The target is a ribonuclease H from Pezizomycotina, possibly one domain of the full protein: MPYKMVFRVDGGCRGNGRPGAIGAAAAVLDTSSGRGYRYMTKELPDYPTPTNQRAELTAIIMALEWALDRYQELNTSPHCFIDIYSDSRYAVDCMNIWTCTWYKNGWVNSRGFEVANRDLLEEAVDLELRVRDELGDLEFHWVPREDNALADKHCNEALDEKARYDSSSSDSDW

The starting design is a minibinder of 70 residues: MKLSPSQQERLAEIYRKAARAREKGYEVVIHKIDLVRDDRDGREYLVVELTIYFPDGNQRQRTLRLPRDQ

Backbone model:
Amino acid sequence: MPYKMVFRVDGGCRGNGRPGAIGAAAAVLDTSSGRGYRYMTKELPDYPTPTNQRAELTAIIMALEWALDRYQELNTSPHCFIDIYSDSRYAVDCMNIWTCTWYKNGWVNSRGFEVANRDLLEEAVDLELRVRDELGDLEFHWVPREDNALADKHCNEALDEKARYDSSSSDSDW
Amino acid sequence: MKLSPSQQERLAEIYRKAARAREKGYEVVIHKIDLVRDDRDGREYLVVELTIYFPDGNQRQRTLRLPRDQ
């Protein structure tokens, strides 16, 4: 009896690589009934400085970690089918195309320099390999931004909460 | 661990917010409270990592960094 998980993810950054930049990531998981969803958000750390690319990779990592957590909560060990949708061509191409090469060549790009965001990419690949080994099939899909509205909404909410808290310690909701 | 008076008040505020959230039916789990020196500015921050579980099953993970003095 196969077990299916469908994730939609988004990452965002304000200030994109400049001092004071803030970043957040969101993952949305469809319920098994198909009548709703669950979401999770996370703030990027202040260092390394947030960028849009780092936020999108963090969102991928969140979904992979969530899939592993969901699997560990099962009383059985079913074969899983995991689909992760992102509106980031960068993040999808990293996972589907570039990391296969980089993993084998020691994480150097075509110009001979260390690939950007290697820390997150190594983490994502390690999680991907674990998911494929322990859970089953895993696919990364690109979607246009207009088809990723829920993940975008929750990501922006997390950014808003981060920005509000950094500028004020008032009693905002978490 | 030695917190400044400002950090003590900010941490107390976090606990009060958590208590209010729990009264509304949210679950709040604080995973880490630690003093961390930031290599970029040499300052020490109180780092609080927490997860908020909403009654509908959604989650929000927060990392709050609280400077030693405001």

The site on the target includes a strand running from Tyr37 to Pro45, the loop that follows it, a helix bearing Glu161, Lys162 and Tyr165, and an acidic tail ending in Trp174. All structures and binding effects described here are computed, and none has been measured. Each variant is made by substitution in the binder, beginning from the best design so far.

With Phe54Met/Asn58Lys, the predicted affinity of the binder for the target falls. The pair replaces an aromatic ring in the binder's second strand with a flexible chain and adds a positive charge to its third strand. Neither the starting design nor the variant can be placed reliably on the target, so contacts cannot explain the loss. The starting design is retained.

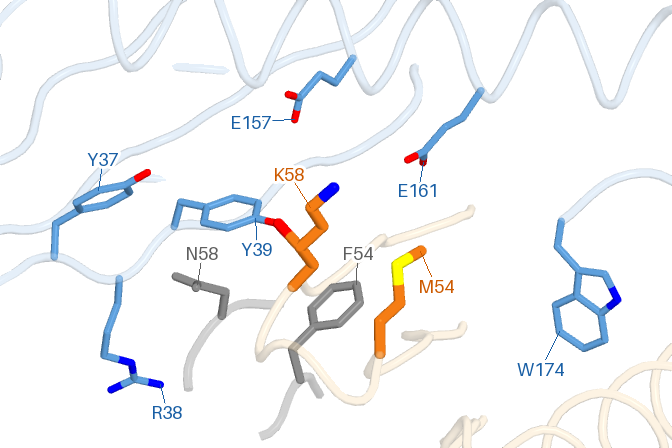
Phe54Met/Asn58Lys is shown with old side chains in gray, new ones in orange, and target residues, including Tyr39, Glu161 and Trp174, in blue. These views use one predicted model apiece and draw its polar contacts as dashes; a bond that most other predictions lack is treated as absent in the text.

Once Glu13Asn is in the sequence, affinity is expected to be about unchanged. Removing this negative charge from the binder's first helix leaves the binding mode uncertain, and the substitution is not kept.

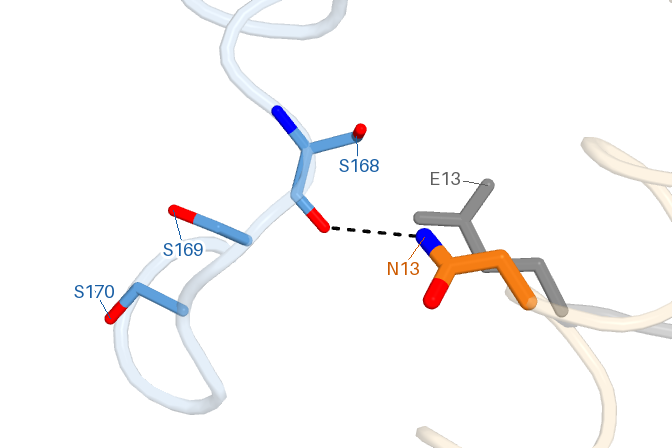
Glu13Asn is shown with target residues Ser168, Ser169 and Ser170.

The Arg60Leu variant is predicted to bind the target worse. A charged side chain in the third strand becomes hydrophobic, which may suit an acidic site poorly, although there is no dependable model of the complex to support that inference. The binder keeps Arg60.

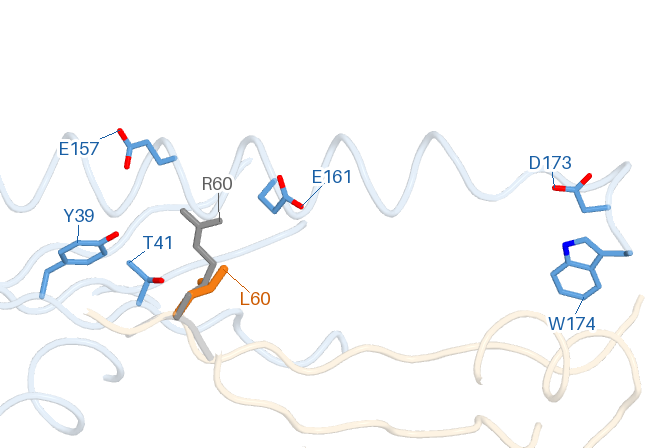
Arg60Leu is shown with target residues including Glu157, Glu161 and Asp173.

Of the starting design and the Tyr26Lys/Asp39Pro variant, the better predicted binder is the variant, by a wide margin. The complex now has a well-defined arrangement, and both altered loop positions touch the target. Binder Lys26 lies against target Trp174 and hydrogen bonds to its backbone, while binder Pro39 rests on target Tyr47. Lysine plausibly suits the acidic end of the target chain, and proline may stiffen its loop while offering a nonpolar surface to the aromatic ring. Their contributions cannot be separated, and both are carried forward in the best design so far.

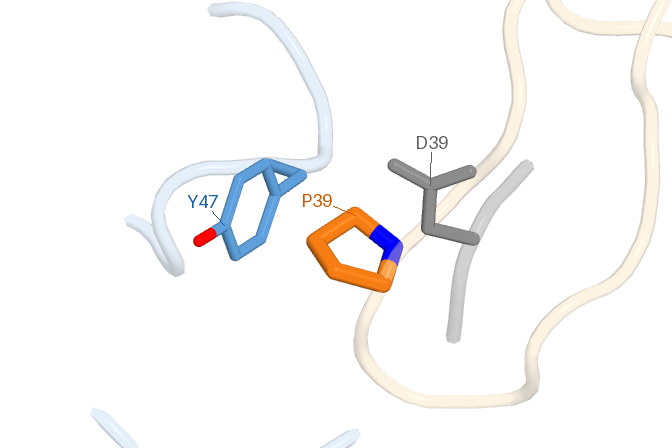
Asp39Pro is shown with target Tyr47.

Arg62Tyr makes predicted binding much weaker. From the binder's third strand, Arg62 lies against target Glu43 and Glu161 and forms salt bridges with them and with target Asp171. A neutral tyrosine cannot balance this cluster of negative charge, which probably explains why the variant has no well-defined position on the target. Arg62 stays.

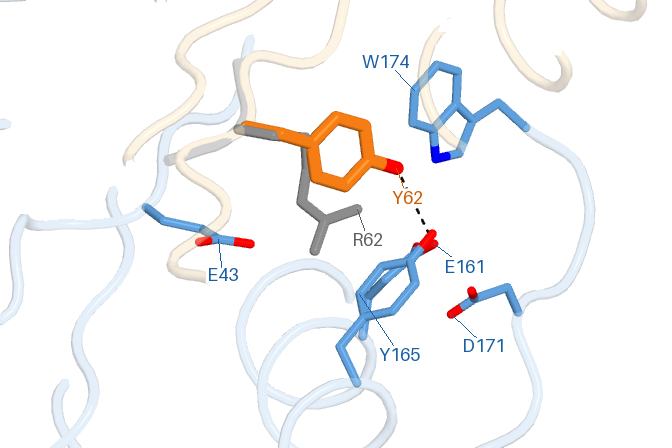
Arg62Tyr is shown with target residues including Glu43, Glu161 and Asp171.

With Ile14Val/Ile52Asn, modelled affinity falls sharply. Binder Ile52, in the second strand, packs against target Trp174, whereas Ile14, in the first helix, only grazes it. After the change, the binding mode is again uncertain. Placing a polar amide in a hydrophobic contact is a plausible cause, but shortening the helix side chain may also matter. Neither substitution is kept.

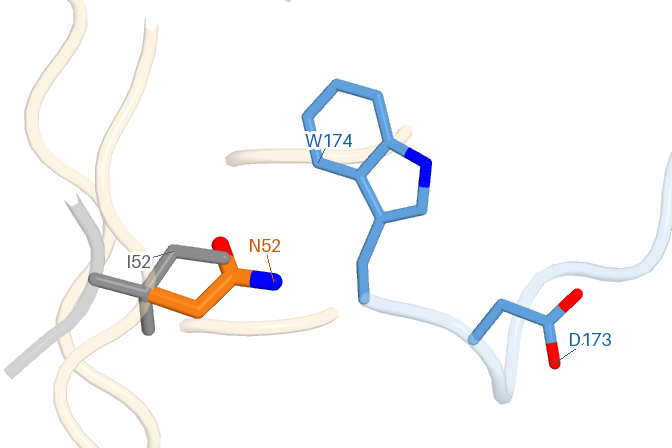
Ile52Asn is shown with target Asp173 and Trp174.

Once Arg10Lys is in the sequence, computed affinity is essentially unchanged. Arg10, in the binder's first helix, hydrogen bonds to target Tyr165, while lysine merely brushes target Ser170. Elsewhere, the backbone of binder Asp56 gains a hydrogen bond to target Arg38. The original bond appears dispensable or compensated, and the best design so far stands.

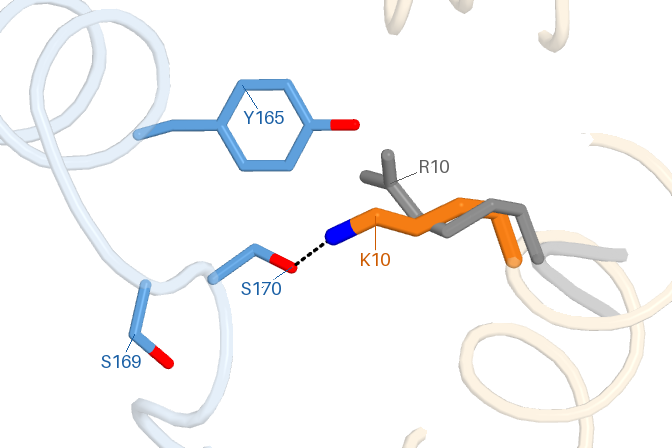
Arg10Lys is shown with target Tyr165, Ser169 and Ser170.

The Arg10Lys/Lys17Glu variant is predicted to bind worse. Lys17, also in the first helix, touches target Asp171 and Trp174 and hydrogen bonds to the Asp171 backbone; glutamate retains only the tryptophan contact. Salt bridges also disappear between binder Arg20 and target Asp173, and from binder Arg60 and Arg62 to target Glu161. New contacts, including a hydrogen bond from binder Lys10 to target Ser169, do not make up the difference. Because Arg10Lys alone has little effect, the likely cause is the charge reversal beside the acidic tail. The pair is set aside.

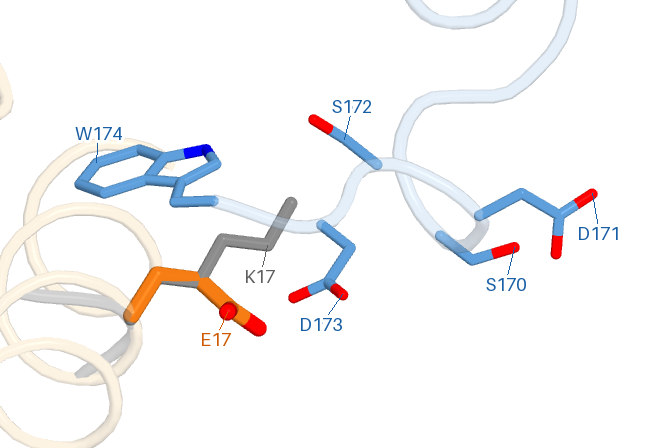
Lys17Glu is shown with the target segment from Ser170 to Trp174.

Between the best design so far and the Pro39Ile variant, the prediction strongly favors the former, which is retained. Proline sits against target Tyr47, but isoleucine scarcely reaches it. Binder Arg40 also loses its hydrogen bond to the backbone of target Asp46, and the backbone of binder Thr63 loses its bond to target Glu43. These wider changes suggest that proline sets a loop shape that hydrophobicity alone cannot supply.

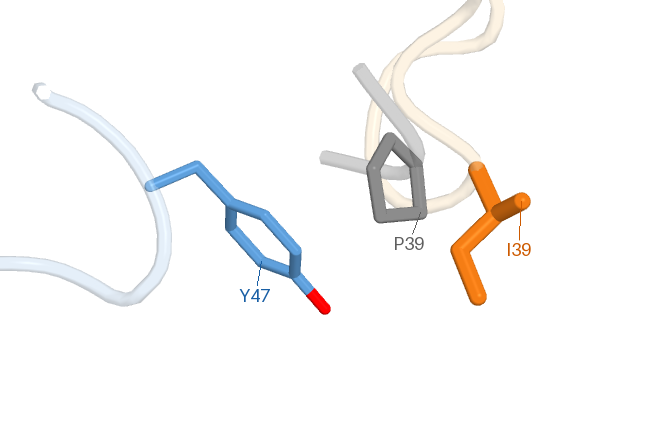
Pro39Ile is shown with target Tyr47.

Arg20Ser makes little difference to predicted binding. Arg20, in the first helix, forms a salt bridge with target Asp173, whereas serine has no lasting contact. Binder Ile14 meanwhile settles against target Trp174. The bridge may contribute little, or the new packing may offset its loss. The substitution is not carried forward.

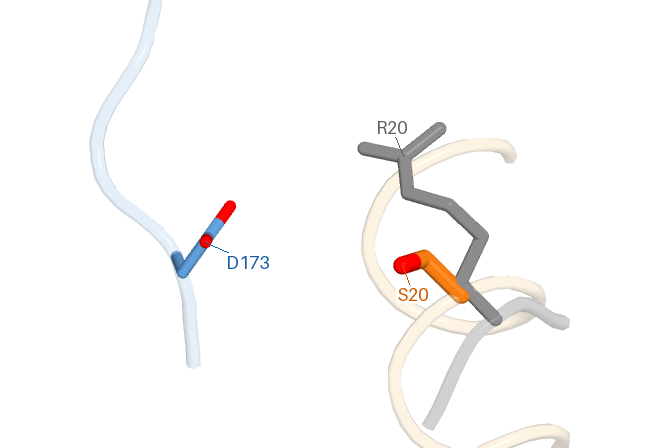
Arg20Ser is shown with target Asp173.

With Gln59Ile, predicted affinity rises. Either residue at this third-strand position makes backbone hydrogen bonds with the backbone of target Tyr39 and Thr41 and touches target Met40, but isoleucine also reaches target Trp66. A hydrophobic, beta-branched side chain probably suits both this nonpolar patch and the strand conformation. The variant becomes the best design so far.

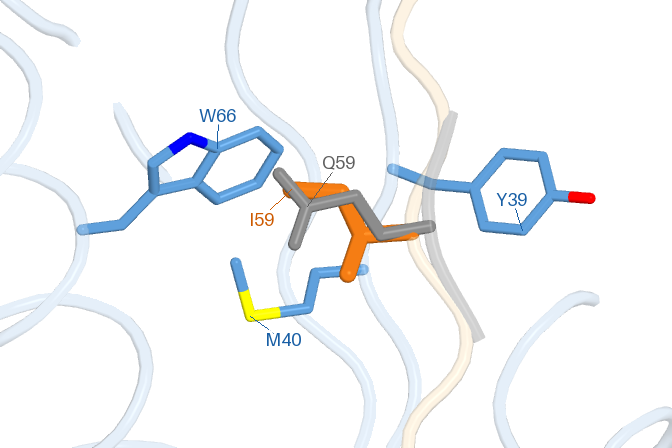
Gln59Ile is shown with target Tyr39, Met40 and Trp66.

Once Ile14Tyr/Arg40Tyr is in the sequence, affinity is expected to be lower. Binder Tyr14 makes more contact than isoleucine, lying against target Tyr165 and Trp174 and hydrogen bonding to Tyr165. In the binder's loop, Tyr40 keeps a hydrogen bond to target Thr49 and meets target Pro19, but lacks arginine's contact with target Tyr47 and its bond to the Asp46 backbone. The loop losses may outweigh the gains, or the larger helix residue may fit poorly. Both substitutions are dropped.

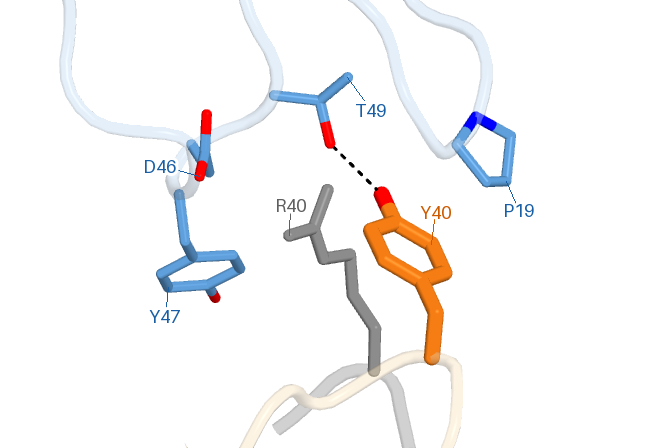
Arg40Tyr is shown with target Pro19, Asp46, Tyr47 and Thr49.

The Ala18Leu/Arg62His variant is modelled as binding far worse. Leu18, in the first helix, packs more fully on target Trp174 than alanine does. Binder His62 touches target Glu43 and Trp174 and hydrogen bonds to Glu43, but the salt bridges to target Glu43 and Glu161 are gone. Binder Arg10, Pro39 and Arg40 lose contacts too. Together with Arg62Tyr, this suggests a need for positive charge at position 62, although an effect of Leu18 cannot be excluded. The pair is not kept.

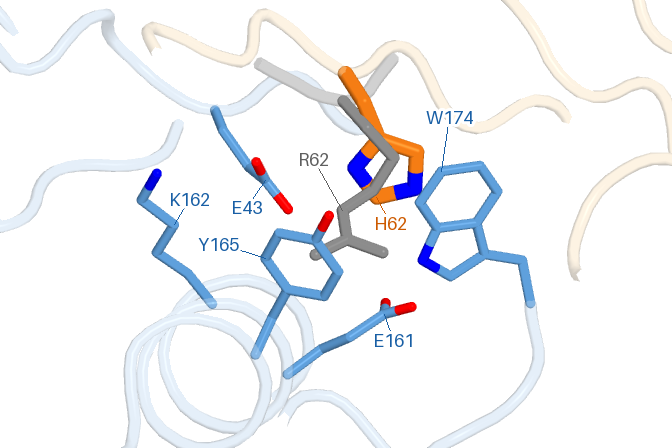
Arg62His is shown with target residues including Glu43, Glu161 and Trp174.

Of the best design so far and the Gln61Asn variant, neither is clearly the better predicted binder. Gln61, in the third strand, pairs through its backbone with target Thr41 and Glu43 and lies against target Lys42. The shorter asparagine loses the Glu43 pairing, keeps the rest, and adds a hydrogen bond to the Thr41 backbone. The exchange appears roughly even, and Gln61 remains.

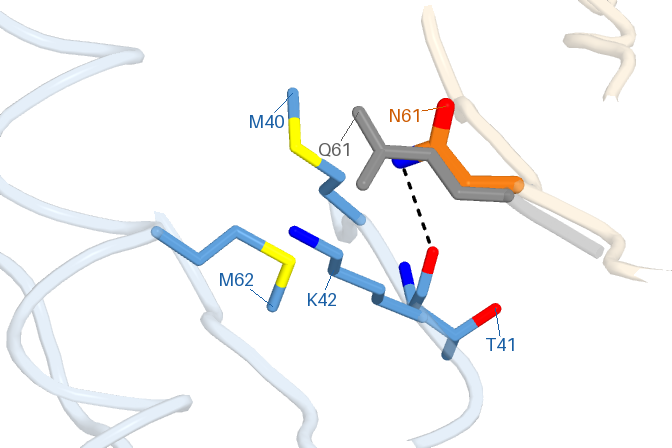
Gln61Asn is shown with target Met40, Thr41, Lys42 and Met62.

Arg40Lys/Arg65Val makes computed binding weaker. Binder Arg40 engages target Asp46, Tyr47 and Thr49, whereas lysine finds no stable partner despite having the same charge. Arg65, in the third strand, forms a salt bridge with target Asp46, while valine only skims that residue and target Tyr165. Both changes loosen contact with the same target loop, so either could account for the loss. The arginines are retained.

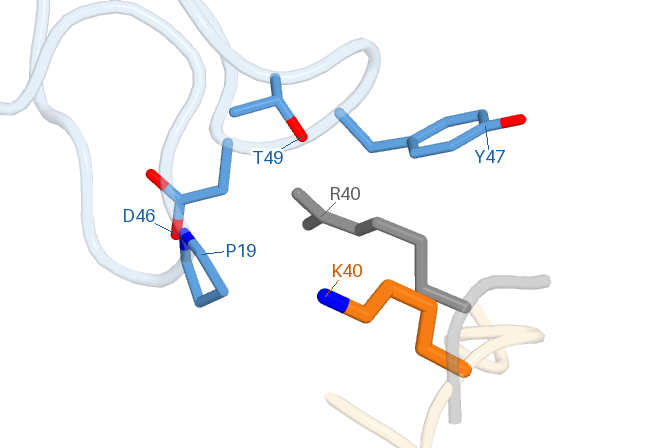
Arg40Lys is shown with target Pro19, Asp46, Tyr47 and Thr49.

With Leu64Gln, predicted affinity falls steeply. Leu64, in the third strand, packs against target Tyr165; glutamine gives up that contact and only grazes target Trp174. Binder Arg62 now lies against Tyr165 and loses its salt bridge to target Glu161, and binder Arg10 loses its bond to Tyr165. Leucine, which stays, seems both to cover the aromatic ring and to help position the polar contacts around it.

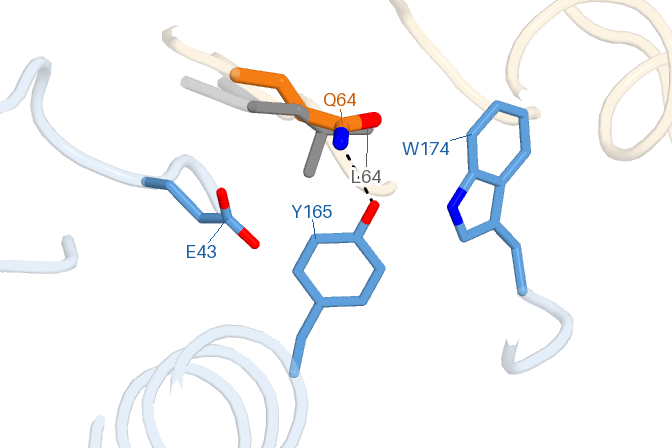
Leu64Gln is shown with target Glu43, Tyr165 and Trp174.

Once Thr63His is in the sequence, affinity is expected to be much higher. The backbone at this third-strand position keeps its hydrogen bonds to target Glu43 and Lys162, and histidine adds packing against target Glu43, Leu44 and Pro45. Its ring probably covers a surface at the end of the target strand that threonine is too small to reach. The substitution is kept.

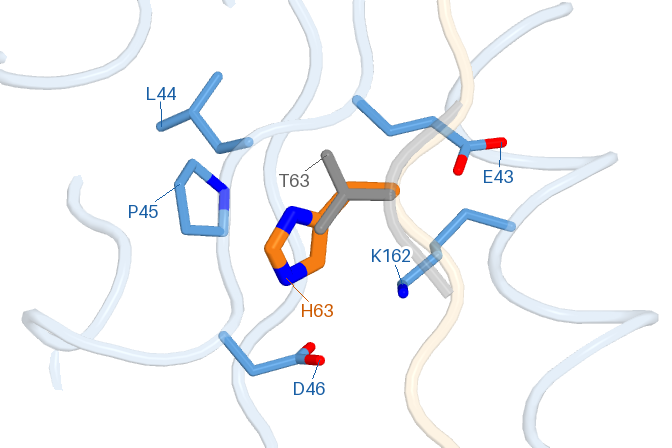
Thr63His is shown with target residues including Glu43, Leu44, Pro45 and Lys162.

The best design overall carries Tyr26Lys/Asp39Pro/Gln59Ile/Thr63His and is predicted to bind far better than the start, with a confidently modelled interface: MKLSPSQQERLAEIYRKAARAREKGKEVVIHKIDLVRDPRDGREYLVVELTIYFPDGNIRQRHLRLPRDQ

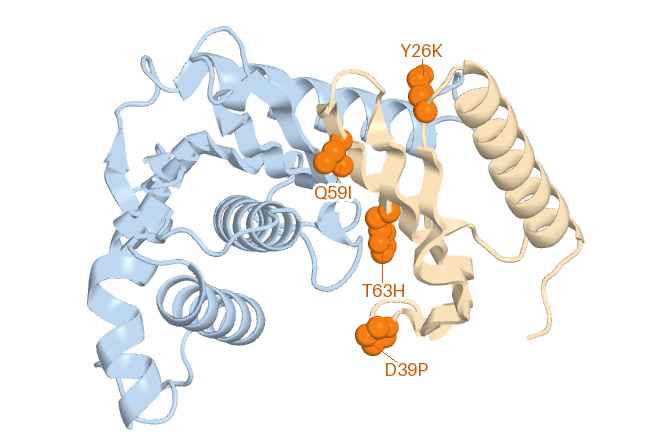
The whole final complex is shown with the target in pale blue, the binder in pale orange, and side chains that differ from the start as orange spheres.

For this target, the predictions favor a binder whose third strand pairs with the target strand from Tyr39 to Glu43 and whose side chains match the surfaces on either side. These are a hydrophobic isoleucine at binder position 59 beside target Met40, arginine at 62 for target Glu43 and Glu161, histidine at 63 against target Leu44 and Pro45, and leucine at 64 on target Tyr165. Binder Pro39, Arg40 and Arg65 hold the target loop around Asp46 and Tyr47, while binder Lys17, Lys26, Leu50 and Ile52 gather around target Trp174, combining positive charge with nonpolar packing.

The individual substitutions tried at binder positions 10, 20 and 61 are predicted to be tolerated. The predictions disfavor negative charge facing the acidic tail, replacement of Arg62 or Pro39, and polar side chains at position 64 and probably 52. They also suggest that extra packing is a poor trade when it comes at the cost of the central salt bridges or the loop contacts.